The target was peptide deformylase from Bacilli.

Target sequence: MAIYEIVKFPNSVLTTPAKPVEKVTPNVLRVLNNMYETMKFANGIGLAAPQVNILKRIAVVDVEDGKGRLDLINPVILEGRDEEIGPDGCLSIPGLFGDTPRYRYIRVQMWNTAGEVIEFEETDFRARCIQHEIDHLDGILFTSRAVRLYREEAEPTPTGKRKKNGQ

Starting minibinder sequence: QKSYPEEFNELFRLLWDAFREFMRKVGAPTIKDLEEEFEKLKKLPEYKKFDPELIEKLHRVALWFMRQ

Nothing was measured in the laboratory; all structures and outcomes were computed predictions.

## Variant 1: positions 30 and 31

The starting binder, which could not be placed reliably on the target, received T to Y at position 30, in a loop, and I to T at position 31, in helix 2. Predicted binding was weaker, so the start remained the running best. The variant also lacked a dependable placement, leaving no contacts to explain the result.

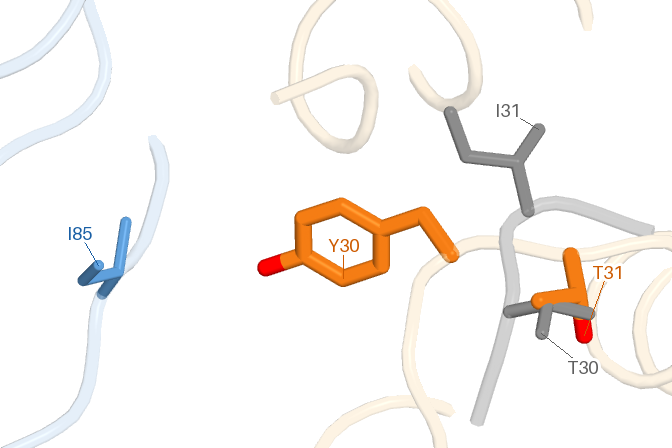
T to Y at position 30 and I to T at position 31, with the old binder overlaid on the new pose, old side chains gray, new ones orange and target I85 blue. The close-ups each come from a single predicted structure, whose polar contacts are dashed; the text counts only contacts that most of the models share.

## Variant 2: positions 5 and 28

The edits were P to T at position 5, in helix 1, and A to N at loop position 28, neither with established contacts. The variant came out ahead in the prediction and became the running best. Binder T5 hydrogen-bonded to the target's D65 backbone and rested against its K67, while binder N28 grazed target R148 and Y150. Threonine can donate hydrogen bonds that proline cannot, which may have helped, although neither edit was tested alone.

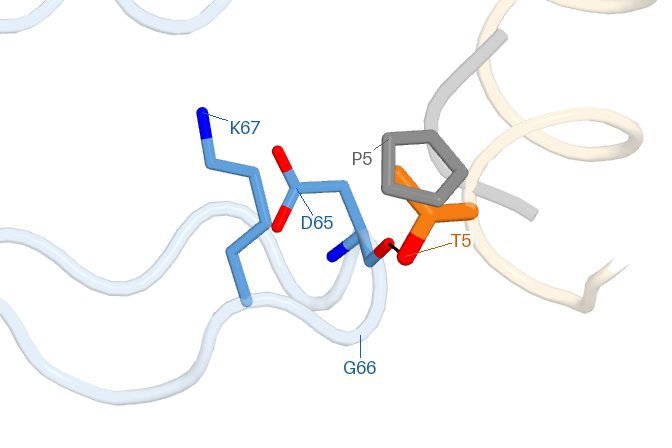
P to T at position 5, with target D65, G66 and K67.

## Variant 3: position 65

F to N at position 65 replaced a helix 3 residue that only brushed target G89. The edit was predicted to diminish binding greatly and was dropped. No reliable placement remained. So light a contact hardly explained this, though a small polar amide may have failed to replace the ring's hydrophobic bulk.

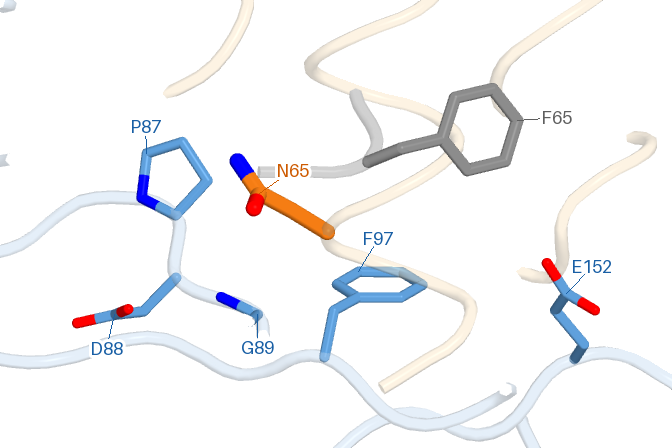
F to N at position 65, overlaid on the earlier pose, with target P87, D88 and G89.

## Variant 4: positions 8 and 13

Helix 1 received F to Y at position 8 and R to L at position 13. Binder F8 had lain against target E64, D65 and F125, and binder R13 had formed salt bridges with target E84 and D124, close to target R104. The pair underperformed badly in silico and was discarded. The binder could no longer be placed with confidence, perhaps because leucine cannot pair with acids, or because tyrosine's hydroxyl fitted poorly.

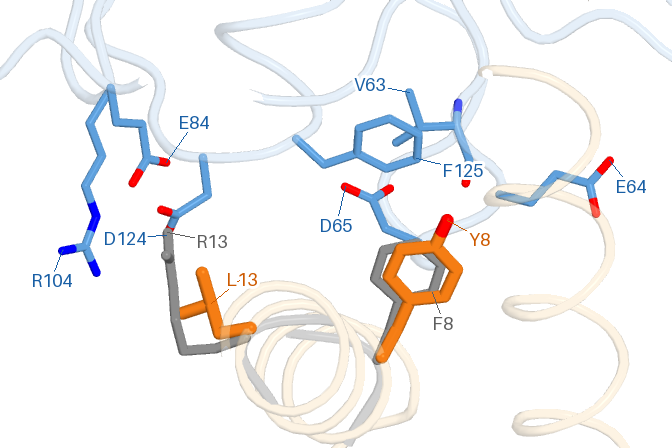
F to Y at position 8 and R to L at position 13, overlaid on the earlier pose, with target E64, E84, D124 and F125.

## Variant 5: position 16

W to A at position 16 removed a helix 1 indole that hydrogen-bonded to target E84 and also contacted target G86, P87 and R128. Predicted binding was about the same, and tryptophan was kept. Binder A16 made no lasting contact; binder V61 gained target I45, and binder Q68 lost its hydrogen bond to target D88. The indole seemed dispensable in this background.

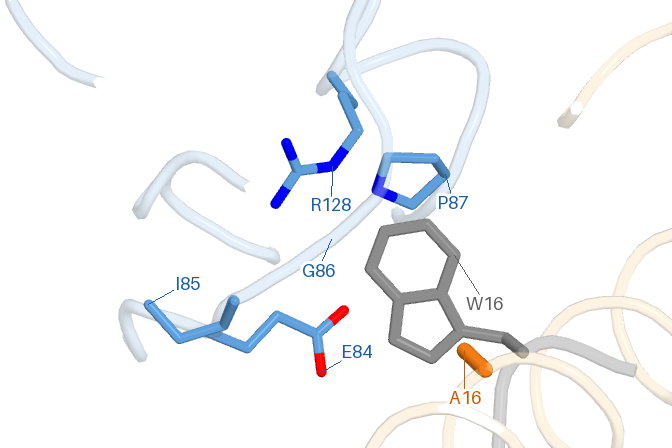
W to A at position 16, with target E84, P87 and R128.

## Variant 6: positions 27 and 30

Two loop edits were combined, G to Q at position 27 and T to E at position 30. The glycine backbone had hydrogen-bonded to target R148, whereas the threonine had no consistent partner. This variant was predicted to bind more weakly and was set aside. Its placement was uncertain, possibly because the loop needed glycine's flexibility or tolerated the added charge poorly.

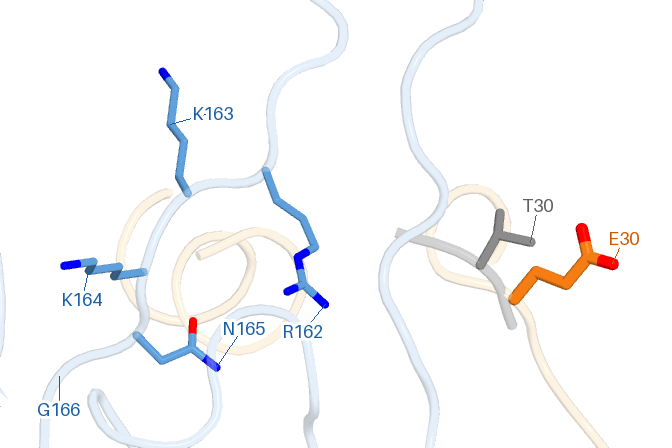
T to E at position 30, with target R162, K164 and N165.

## Variant 7: positions 12 and 19

In helix 1, F to M at position 12 accompanied F to Q at position 19. The first ring had contacted target D124 and F125, and the second had skimmed target D99. Predicted binding was stronger, and both edits were carried forward. The binder shifted: its M12 touched target F125, its Q19 had no steady partner, and its K57 hydrogen-bonded to the target's E64 backbone, while some packing elsewhere was lost. Shedding ring bulk may have allowed a better fit, but the edits' shares were unresolved.

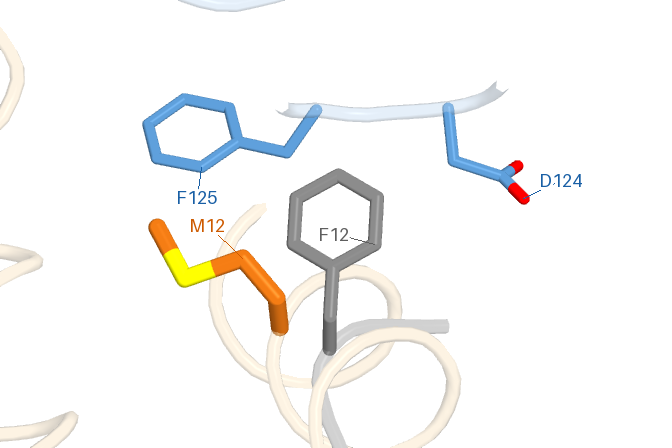
F to M at position 12, with target D124 and F125.

## Variant 8: positions 8 and 9

F to Q at position 8 was paired with N to F at position 9. Binder F8 had contacted target E64, D65 and F125, and binder N9 target D124. The variant came out far behind in the prediction and was not kept. It had no dependable placement. Both variants replacing F8 had now fared poorly, suggesting a preference for phenylalanine, although each carried a second edit.

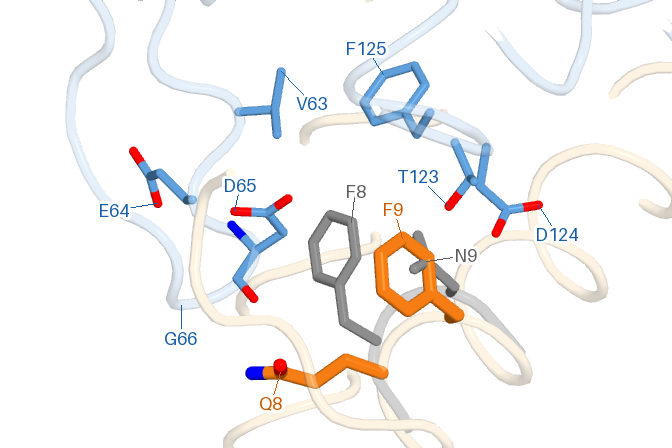
F to Q at position 8 and N to F at position 9, overlaid on the earlier pose, with target E64, D65, D124 and F125.

## Variant 9: position 64

W to K at position 64 replaced a helix 3 residue that leaned on target N43. This edit was predicted to boost binding greatly and joined the running best. Binder K64 still touched N43, now hydrogen-bonding to it, and also lay against target I45 and formed a salt bridge with target E64. Lysine probably suited the site by offering both a nonpolar stem and a charged tip. Elsewhere, binder R13 gained target F125 and binder R20 gained target E84, while binder F8 left F125 and binder K57 left E64.

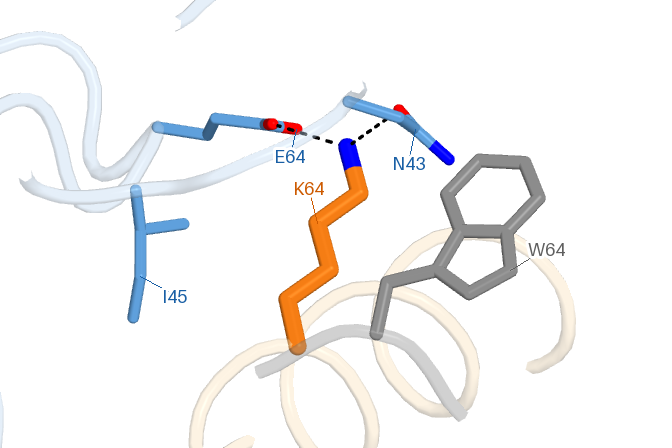
W to K at position 64, with target N43, I45 and E64.

## Variant 10: positions 7 and 20

Helix 1 received E to K at position 7, which had no regular target contact, and R to I at position 20. The arginine had engaged the target through a salt bridge to E84, a hydrogen bond to the I85 backbone, and packing against G86 and P87. The variant came out level in the prediction and was not adopted. Binder K7 found no partner, binder I20 retained G86 and P87, and binder Q68 gained a backbone hydrogen bond with target L91. The salt bridge was apparently expendable, or its loss was offset.

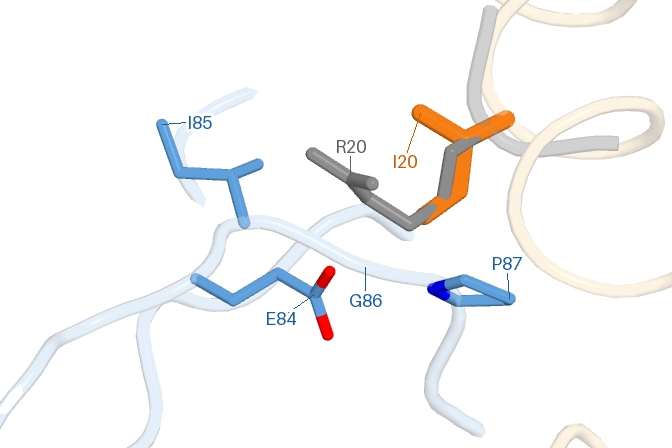
R to I at position 20, with target E84, I85, G86 and P87.

## Variant 11: positions 16 and 20

W to A at position 16 returned, alongside R to K at position 20. Both old residues had engaged target E84 and P87, and the tryptophan also target F125 and R128. Predicted binding was much weaker, so neither edit was retained. Binder A16 touched only P87 and F125, and binder K20 moved to target D99. Each position had tolerated an earlier replacement, so losing both links to E84 may have been the problem, although alanine had been tested alone only in an older background.

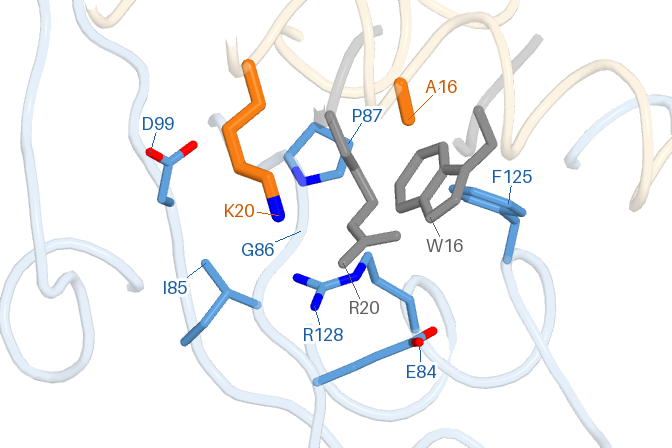
W to A at position 16 and R to K at position 20, with target E84, P87, D99 and F125.

## Variant 12: position 48

K to Q at position 48 altered a loop residue with no persistent target contact. The variant performed about equally in silico, leaving the running best unchanged. Glutamine likewise found no partner. Binder N28 lost target N165 and binder D33 lost its salt bridge to target K164, suggesting that these contacts mattered little.

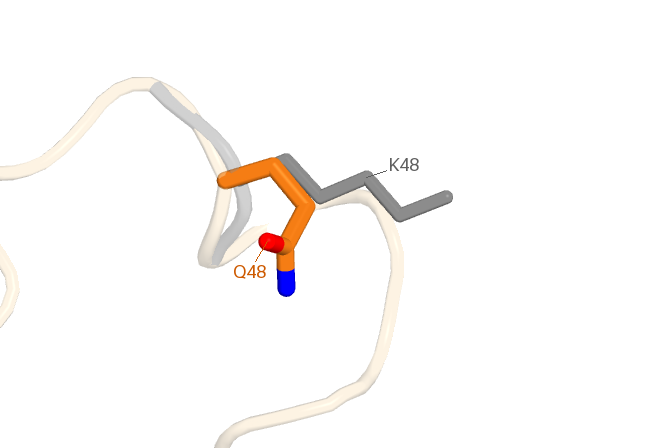
K to Q at position 48, with no target residue near enough to draw.

## Variant 13: position 31

I to K at position 31 changed a helix 2 residue nestled against target F97 and E152. The variant was predicted to bind more weakly and was dropped. Binder K31 made only a hydrogen bond from its backbone to target E155, and binder R20 lost its salt bridge with target E84. Lysine probably could not reproduce isoleucine's compact packing against the aromatic ring.

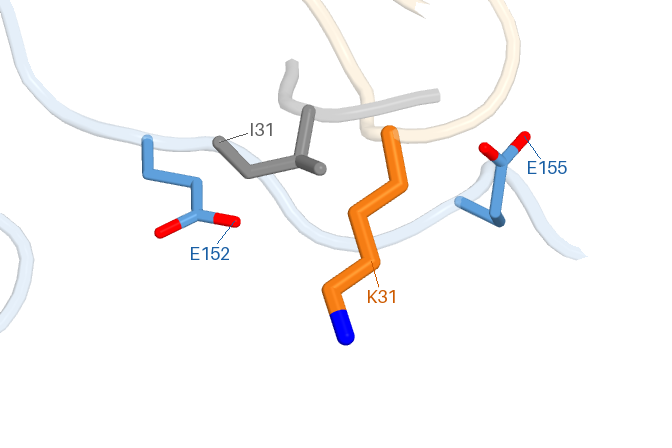
I to K at position 31, with the old binder overlaid on the new pose beside target E152 and E155.

## Variant 14: positions 31 and 33

I to L at position 31 came with D to E at position 33. The isoleucine had contacted target F97 and E152, and the aspartate had paired with target K164. The variant underperformed in silico and was discarded. Neither new residue held a target contact, and binder R20 again left target E84. Because hydrophobicity and charge were conserved, side-chain shape probably mattered at one or both positions.

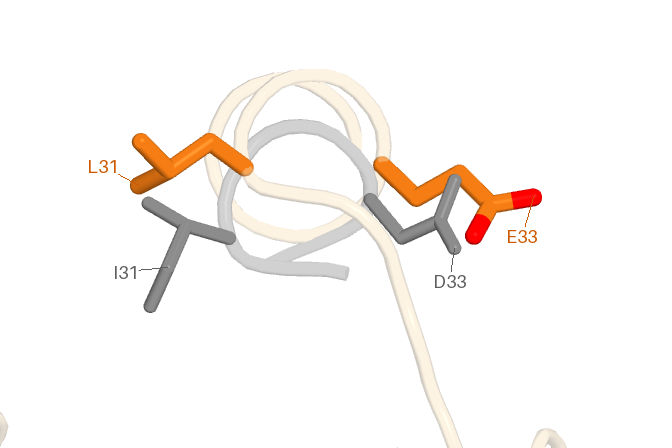
I to L at position 31 and D to E at position 33, with the old binder overlaid on the new pose and no target residue near enough to draw.

## Variant 15: position 29

P to F at position 29 replaced a loop residue resting on target Y150. The edit was predicted to diminish binding, and proline stayed. Binder F29 kept Y150 and added target F97 and a backbone hydrogen bond with target E153. However, binder W16 lost target R128 and binder R20 lost packing against target E84, so the local gains may have come at the expense of helix 1.

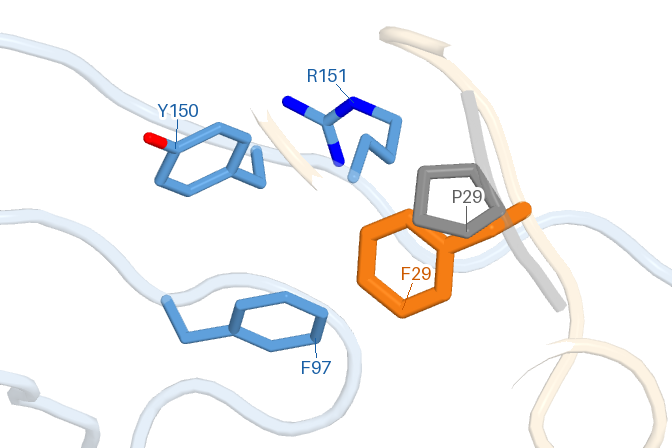
P to F at position 29, with the old binder overlaid on the new pose beside target F97, Y150 and R151.

## Variant 16: positions 20 and 66

R to E at position 20 was combined with M to R at position 66, in helix 3. Binder R20 had engaged target E84 through P87, and binder M66 had touched target P87 and F97. The pair came out behind in the prediction and was not kept. Binder R66 preserved that packing and added a salt bridge with target D99, but binder E20 lost the arginine's contacts and sat near the same acid. Repulsion and lost packing may have outweighed the new bridge.

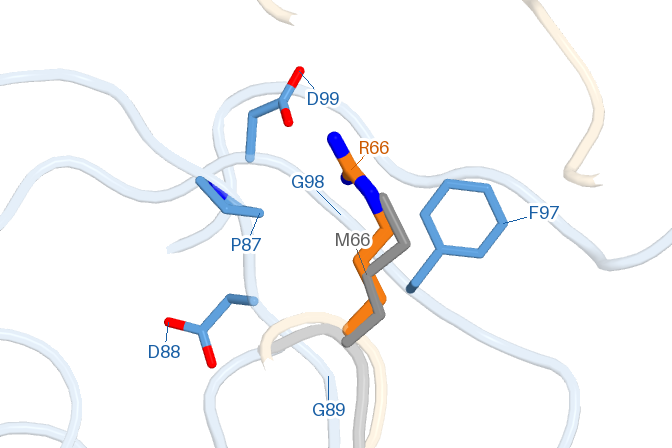
M to R at position 66, with target P87, F97 and D99.

## Final design and target preferences

Variant 9 was the best overall and was predicted to bind far more tightly than the start. It carried P to T at position 5, F to M at position 12, F to Q at position 19, A to N at position 28 and W to K at position 64.

Final sequence: QKSYTEEFNELMRLLWDAQREFMRKVGNPTIKDLEEEFEKLKKLPEYKKFDPELIEKLHRVALKFMRQ

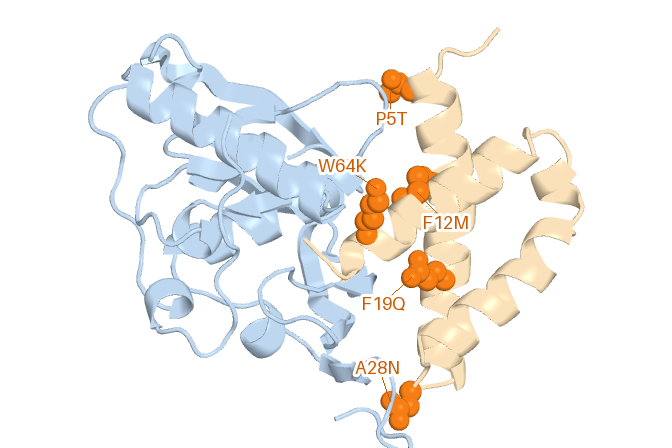
The final complex, with the target pale blue, the binder pale orange and side chains that differ from the start as orange spheres.

The predictions most clearly favored lysine at binder position 64, facing target N43, I45 and E64. Single edits also supported phenylalanine at 65, which finally lay against target I45, V63, F125 and R128, isoleucine at 31 against target F97, and proline at 29 against target Y150. Binder Q68, never edited, hydrogen-bonded to target D88, G89 and H132.

Paired edits pointed less firmly to hydrogen-bonding residues at binder positions 5 and 28, phenylalanine at 8, methionine at 12 with glutamine at 19, and arginine at 13 between target E84 and D124. The predictions favored keeping at least one of binder W16 and R20 engaged with target E84. They disfavored a small polar residue at 65, lysine at 31 and an aromatic ring at 29, and, more tentatively, an acid at 20 or the loss of glycine at 27.